# Side-chain changes in a minibinder against bacterial topoisomerase II

Target, bacterial topoisomerase II: MTNTLPTTPNPLAGHSVMQMLDVAMSAIIGDYDDTDLVPEWQWVKRMASHEHVGVKDDSAYEFTLNLAMELDVIPPALQPLLTAVQQAGVNYILFYND

Starting minibinder: MRLKRLRIGDRVIEIVSVFISREENTVLFAFRDEDGRLKAIEARYPRAFRLRRGALDEDEFRVSPDALVRR

Computed backbone of the complex, before any changes:
């Protein structure tokens, strides 16, 4: 009975801690030059719920995708990743530019 | 600059990244757990838009437990 009692390993009682996965876009689609010219980046930027803080007008191209949200048509190159991540129960994907 | 803290009530955790909502009212705090896995907590955050564009001066973010977004 001792280990069947509810415990709250969550240090922030009364809230959800979510799982996040970070991934470099180049690991998915290979090397690219300009993120503005990459359709997969345009899709992620459009669908993301959050973006990195501290970037001044430019260059840190990091966006988080909430996998619980309804997503429009997923680019084919991203589909295997998103399917696998959803099946693993991950809540957010952080896409970053390396 | 690379060490930031999130205080929720009387609890403090070290965070690795902060992301603001495109809709301006929530912040997503990323941290690593004991196993090194990336986790996130989302909270309503007053004036979250002020964190945008490199204006981040805080070493510690403070949120009420009641501000946490539940899933």
């Amino acid at each position: 009975m001792t280990n069947t009692l509810p415990t709250t390993p969550n240090p922030l009682a009364g809230h959800s801690v979510m799982q996040m996965l970070d991934v470099a876009m180049s690991a998915i689609i290979g090397d690219y030059d300009d993120t503005d010219l990459v359709p997969e980046w345009q899709w992620v930027k459009r669908m993301a719920s959050h973006e990195h803080v501290g970037v001044k007008d430019d260059s840190a191209y990091e966006f988080t995708l909430n996998l619980a949200m309804e997503l429009d048509v997923i680019p084919p190159a991203l589909q295997p990743l998103l399917t696998a991540v959803q099946q693993a129960g991950v809540n957010y994907i952080l896409f970053y530019n390396d | 600059m690379r060490l930031k803290r999130l205080r929720i009530g009387d609890r403090v955790i070290e965070i690795v990244s902060v992301f603001i909502s495109r809709e301006e009212n929530t912040v997503l705090f990323a941290f690593r757990d004991e196993d090194g896995r990336l986790k996130a907590i989302e909270a309503r955050y007053p004036r979250a838009f002020r964190l945008r564009r490199g204006a981040l001066d805080e070493d510690e973010f403070r949120v009420s437990p009641d501000a946490l977004v539940r899933r």

All structures and outcomes were computed rather than measured, so every effect on binding is a prediction.

1. The binder variant p.Arg11Glu + p.Phe19Trp scored far below the starting design, which remained the running best. Binder Arg11 had rested against target Pro11 and Leu12, and binder Phe19 against target His50, Glu51, His52, Thr64 and Leu94. The variant could not be placed reliably on the target. Tryptophan may have been too bulky, but the charge reversal could also have been responsible.

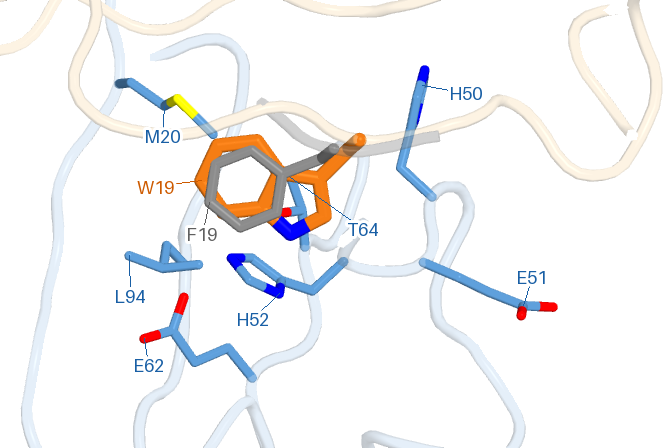
Binder p.Phe19Trp, with the old side chain gray, the new one orange, and target residues, including His50, His52 and Leu94, blue. Dashes in these pictures mark polar contacts in a single prediction; some don't hold up in repeat predictions, and the text doesn't count them.

2. With p.Ala40Val + p.Leu68Ile, the design scored above the running best, and both changes were carried forward. In the binder's fourth strand, Val40 kept the backbone hydrogen bond to target Met18 and added packing against target Met18, Met20 and Tyr92. Binder Ile68 met target His15, as leucine had. Better filling of the hydrophobic patch by valine was a plausible explanation, although neither change was tested alone.

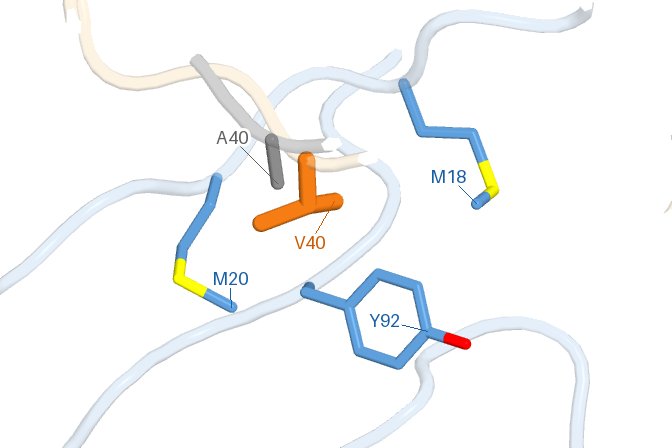
Binder p.Ala40Val beside target Met18, Met20 and Tyr92.

3. The pair p.Ile13Leu + p.Phe31Gln scored far below the running best. Binder Leu13 retained target Leu12 and also reached Pro11. In the binder's third strand, Phe31 had covered target Leu12 and Val17, whereas glutamine only grazed Leu12. A polar amide probably suited this aliphatic surface poorly.

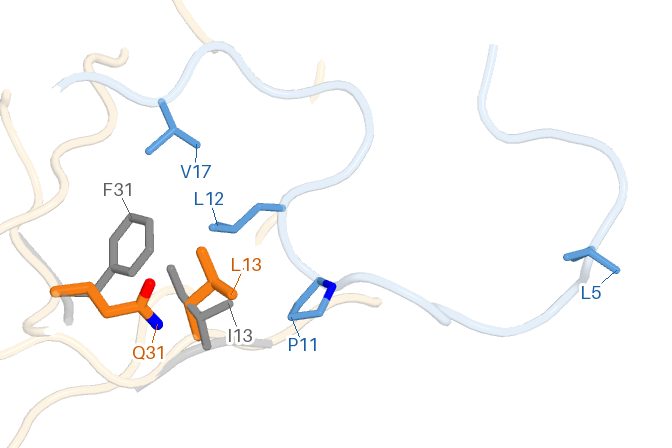
Binder p.Ile13Leu + p.Phe31Gln with target Pro11, Leu12 and Val17.

4. Variant p.Arg11Asp + p.Ile41Leu scored above the running best and replaced it. Binder Asp11 stayed against target Pro11 but lacked arginine's hydrogen bond to its backbone. At binder position 41, packing shifted from target Leu12 to Val17. Leucine branches farther from the backbone than isoleucine and may have fitted better, but its contribution was not isolated.

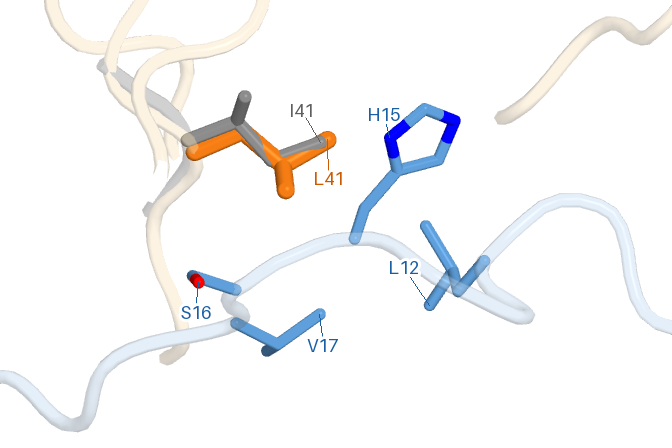
Binder p.Ile41Leu near target Leu12 and Val17.

5. Combining p.Ile13Phe + p.Phe19Asn gave a score far below the running best. Binder Phe13 kept the contacts with target Pro11 and Leu12. In the binder's second strand, Asn19 hydrogen-bonded to target Glu62 and Thr64 but gave up packing against His52, Thr64 and Leu94. The binder's Arg32 salt bridge to target Asp22 and Leu38 backbone bond to target Met20 also disappeared. The new polar bonds apparently could not offset these losses.

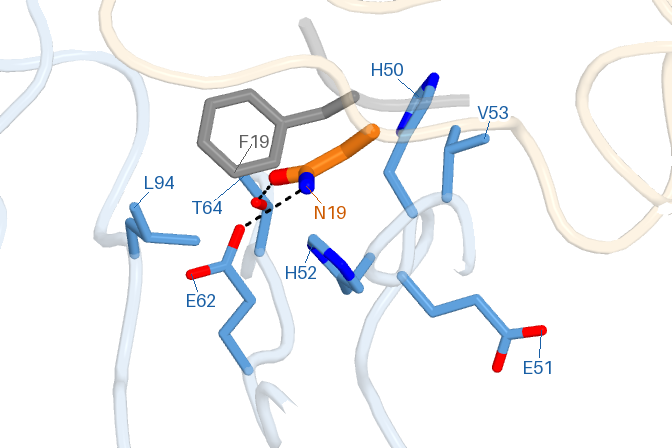
Binder p.Phe19Asn among target His50, His52, Glu62, Thr64 and Leu94.

6. The changes p.Phe19His + p.Arg71Thr scored below the running best. Binder His19 retained only target His52 and Leu94. At the binder's C-terminus, Thr71 preserved the backbone hydrogen bond to target Ser16 but lost the packing against Ser16 and Met18 and the bond to Tyr92. Both smaller side chains covered less of the target, so either could have mattered.

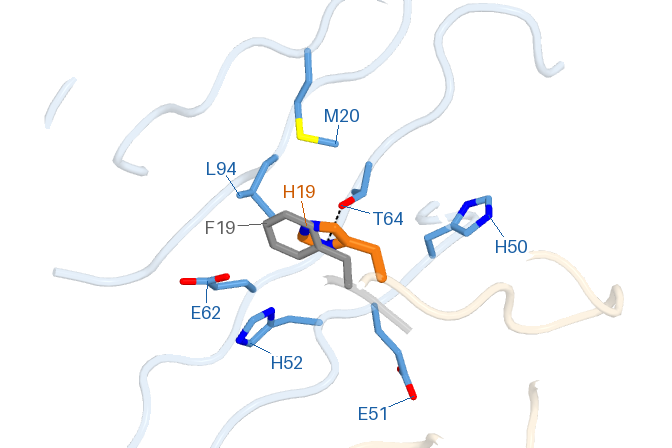
Binder p.Phe19His with target His50, His52, Thr64 and Leu94.

7. Variant p.Ile20Val + p.Lys39Gln scored about level with the running best and was not kept. Binder Val20 maintained the backbone bond to target Glu51 and added contact with Val53. Binder Gln39 stayed on target Val17 but left Gln19. Strand pairing uses main-chain atoms, which may explain the tolerance for a similar branched residue at position 20.

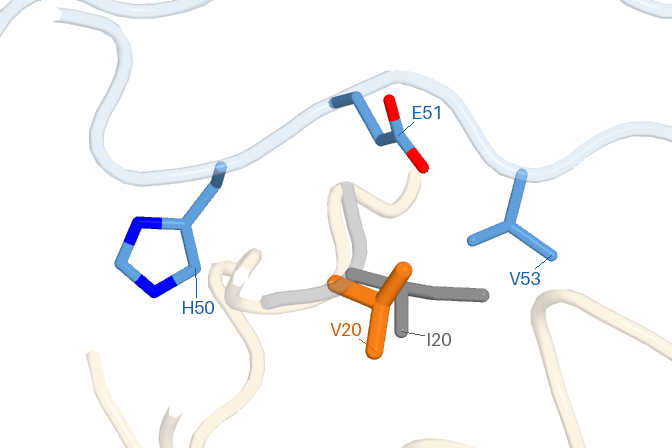
Binder p.Ile20Val alongside target His50, Glu51 and Val53.

8. For p.Phe19Tyr + p.Ile68Thr, the score fell far below the running best. Binder Tyr19 kept the ring's contacts and hydrogen-bonded to target Glu62, while binder Thr68 gained a bond to target His15. Elsewhere, binder Ile13 left target Pro11 and Leu12, and binder Arg70 lost its bond to target Gly14. These losses, or the cost of stripping water from the new hydroxyls, may have outweighed the added bonds.

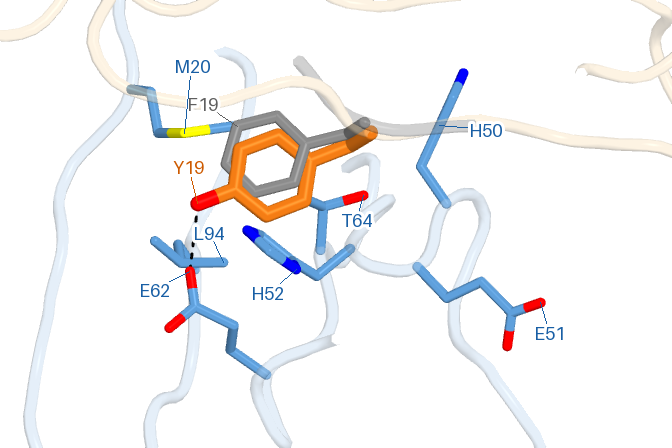
Binder p.Phe19Tyr near target His50, His52, Glu62 and Leu94.

9. The combination p.Phe31Leu + p.Leu56Asn scored far below the running best. Binder Leu31 reached target Leu12 but not Val17. In the binder's helix, Leu56 had touched target Val55, whereas asparagine found no lasting partner. Reduced hydrophobic contact at either site was a possible cause.

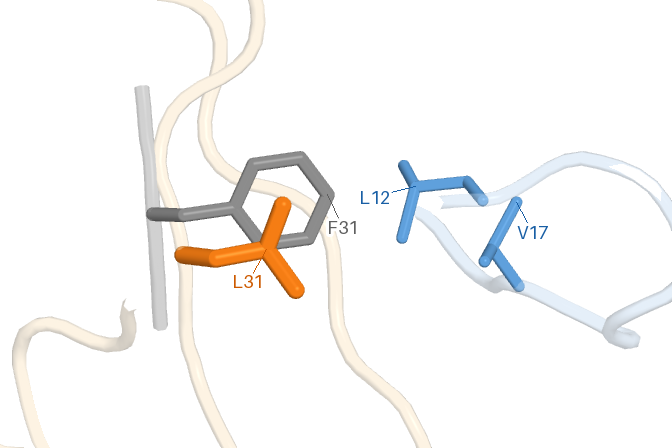
Binder p.Phe31Leu with target Leu12 and Val17.

10. Introducing p.Phe19Ile + p.Val27Met put the score far below the running best. Binder Ile19 held target His50, Glu51 and Leu94 but lost His52 and Thr64. Binder Val27 had only skimmed target His50, and methionine made no consistent contact. The losses suggested that position 19 needed a flat ring as well as hydrophobicity.

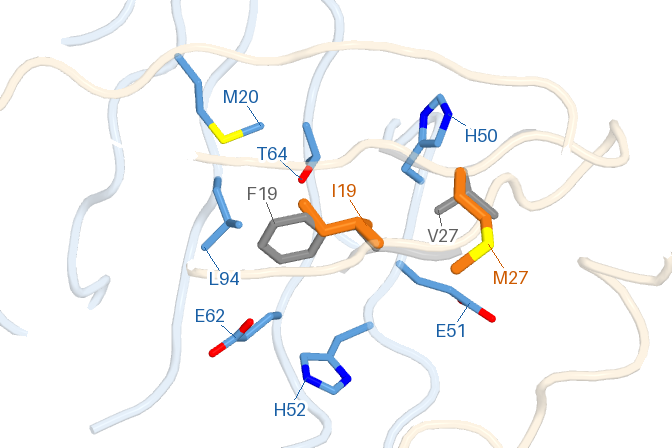
Binder p.Phe19Ile + p.Val27Met with target His50, His52, Thr64 and Leu94.

11. Variant p.Leu28Phe + p.Arg52Lys scored far below the running best. In the binder's third strand, Phe28 added target Met20 to the existing contacts with His50, Thr64 and Tyr92. Binder Lys52 preserved the salt bridge to target Glu51 but no longer touched Val53. The contacts did not readily explain so large a drop.

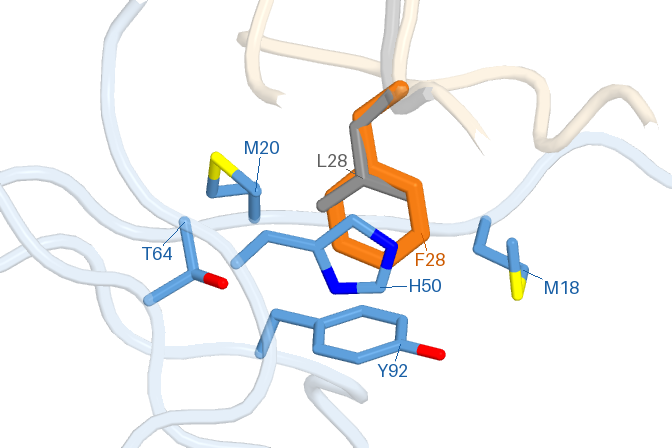
Binder p.Leu28Phe among target Met20, His50, Thr64 and Tyr92.

12. With p.Ile68Lys + p.Arg71Thr, the design scored far below the running best. Neither new residue held a stable contact, removing their predecessors' links to target His15, Ser16, Met18 and Tyr92. Binder Arg70 also lost its bond to target Gly14, suggesting that the binder's tail had come loose.

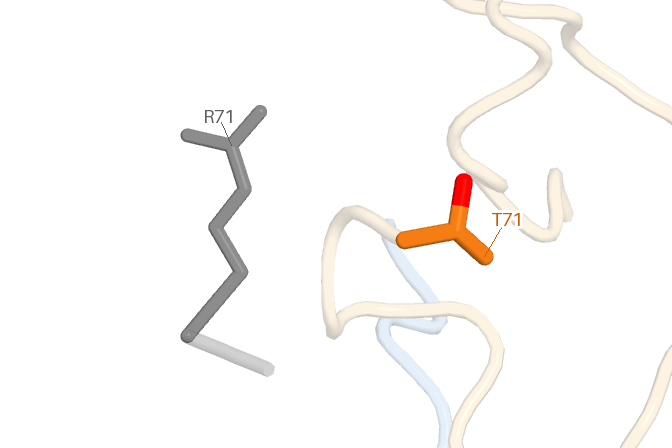
Binder p.Arg71Thr, with the old binder superimposed on the new pose and no target residue near enough to draw.

13. The reversions p.Leu41Ile + p.Ile68Leu scored below the running best. Binder Ile41 returned from target Val17 to Leu12. Binder Leu68 still met target His15, but the bond from binder Arg70 to target Gly14 was lost. Because Asp11 and Val40 stayed in the binder, at least one of Leu41 and Ile68 appeared to contribute to the running best's advantage.

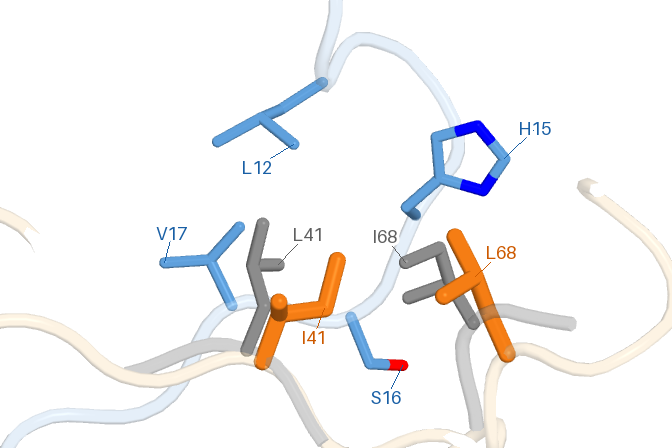
Binder p.Leu41Ile + p.Ile68Leu beside target Leu12, His15 and Val17.

14. The pair p.Val18Tyr + p.Arg71Tyr scored roughly on a par with the running best and was not adopted. Binder Tyr18 gained packing and a backbone hydrogen bond with target His52, which valine had scarcely reached. Binder Tyr71 retained target Ser16 and Met18 but lacked the bond to Tyr92. That bond was perhaps dispensable, or its loss was offset.

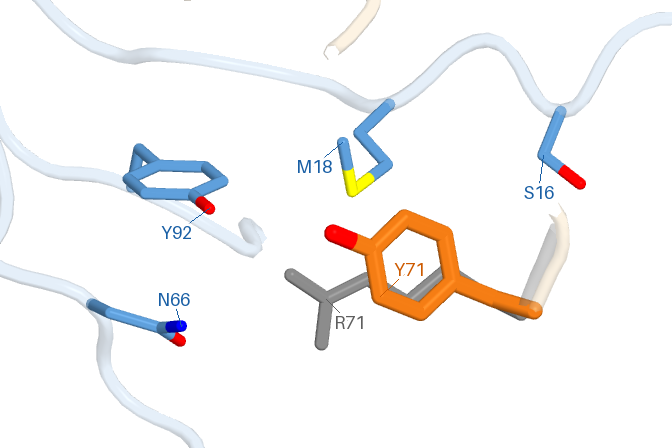
Binder p.Arg71Tyr with target Ser16, Met18 and Tyr92.

15. The changes p.Ile8Trp + p.Phe31Lys scored far below the running best. Binder Trp8 settled against target His15, previously a marginal contact. Binder Lys31 kept target Leu12 but lost Val17, and binder Phe19 and Leu28 both left target Thr64. Every replacement of Phe31 had lost Val17, which pointed to a role for the ring in spanning this nonpolar patch.

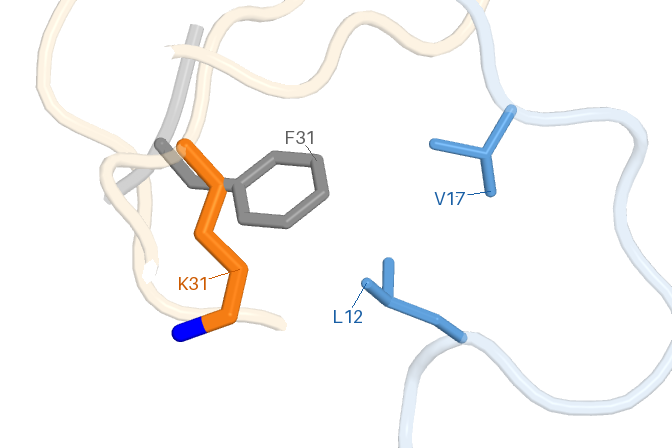
Binder p.Phe31Lys near target Leu12 and Val17.

16. Variant p.Val40His + p.Pro65Ser scored far below the running best, and its placement on the target was uncertain. Binder Val40 had nestled against target Met18, Met20 and Tyr92, while binder Pro65 had only brushed target His15. The larger, polar histidine may not have fitted, although removing proline could also have loosened the binder's loop.

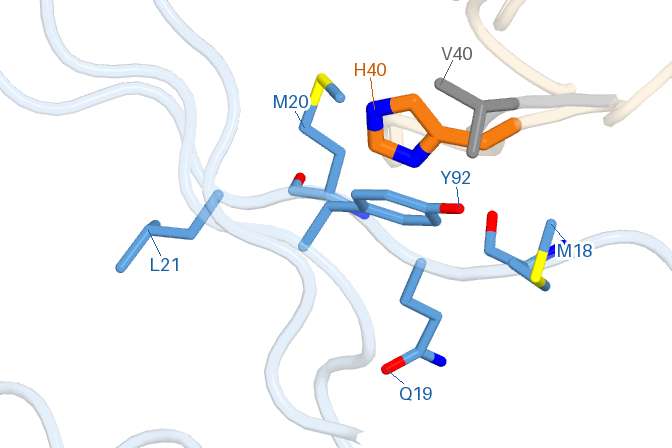
Binder p.Val40His, superimposed on the earlier design's pose, with target Met18, Met20 and Tyr92.

17. For p.Leu28Phe + p.Leu38Val, the score was far below the running best. Binder Phe28 again reached target Met20. Binder Val38 kept its backbone bond to that residue but lost target Asp22, as did binder Arg32. Binder Phe19 and Val40 also parted from target Thr64 and Tyr92, respectively. The drop in both Phe28 variants hinted at crowding, though each carried a second change.

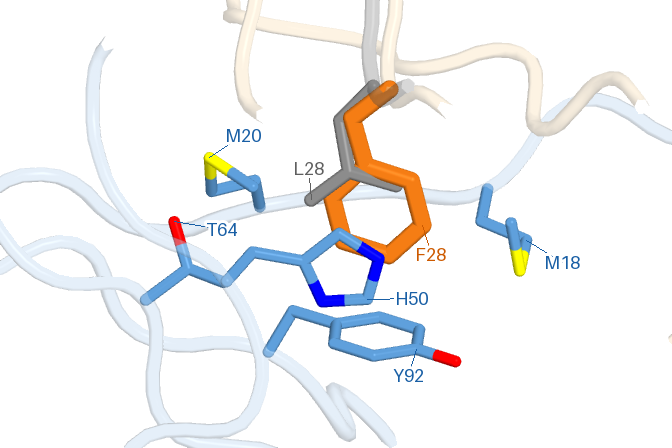
Binder p.Leu28Phe with target Met18, Met20, His50, Thr64 and Tyr92.

18. Combining p.Leu56Ile + p.Arg71Tyr left the score essentially unchanged, and the running best stood. Binder Ile56 traded packing against target Val55 for glancing contacts with that loop. Binder Tyr71 kept the backbone bond to target Ser16 and contact with Met18. Neither close packing against target Val55 nor arginine's bond to target Tyr92 therefore seemed essential.

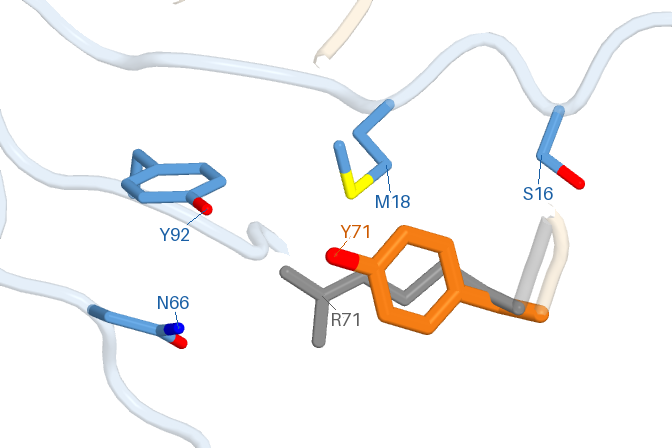
Binder p.Arg71Tyr beside target Ser16, Met18, Asn66 and Tyr92.

The best design overall was variant 4, carrying p.Arg11Asp + p.Ala40Val + p.Ile41Leu + p.Leu68Ile. It scored far above the starting design, and its interface was predicted with confidence.

Final minibinder: MRLKRLRIGDDVIEIVSVFISREENTVLFAFRDEDGRLKVLEARYPRAFRLRRGALDEDEFRVSPDAIVRR

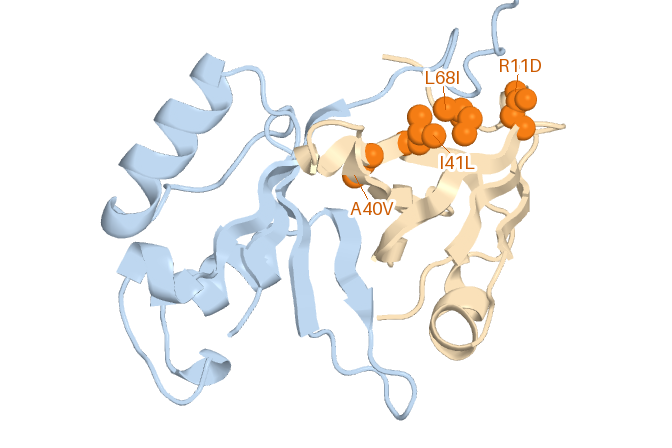
The final complex, with the target pale blue, the binder pale orange, and side chains that differ from the start as orange spheres.

The predictions favored a binder that paired its backbone with the target's strands, through binder positions 20, 38 and 40 opposite target Glu51, Met20 and Met18, and covered the adjoining surface with closely fitting hydrophobic side chains. Because changes came in pairs, the preferences at individual positions were inferences.

On the binder, the predictions favored phenylalanine at 19 over target His50, His52, Thor64 and Leu94, and at 31 across target Leu12 and Val17. They also favored a compact valine at 40 against target Met18, Met20 and Tyr92, with leucines at binder 28, 38 and 41. The binder's tail fared best with isoleucine at 68 against target His15 and a large residue at 71, arginine or tyrosine, reaching target Met18. Binder Arg32 and Arg52 supplied salt bridges to target Asp22 and Glu51.

The predictions argued against replacing either key phenylalanine, adding bulk at binder 28, placing polar residues at 40 or 68, or shortening 71 to threonine. New hydrogen bonds did not rescue variants that gave up hydrophobic packing.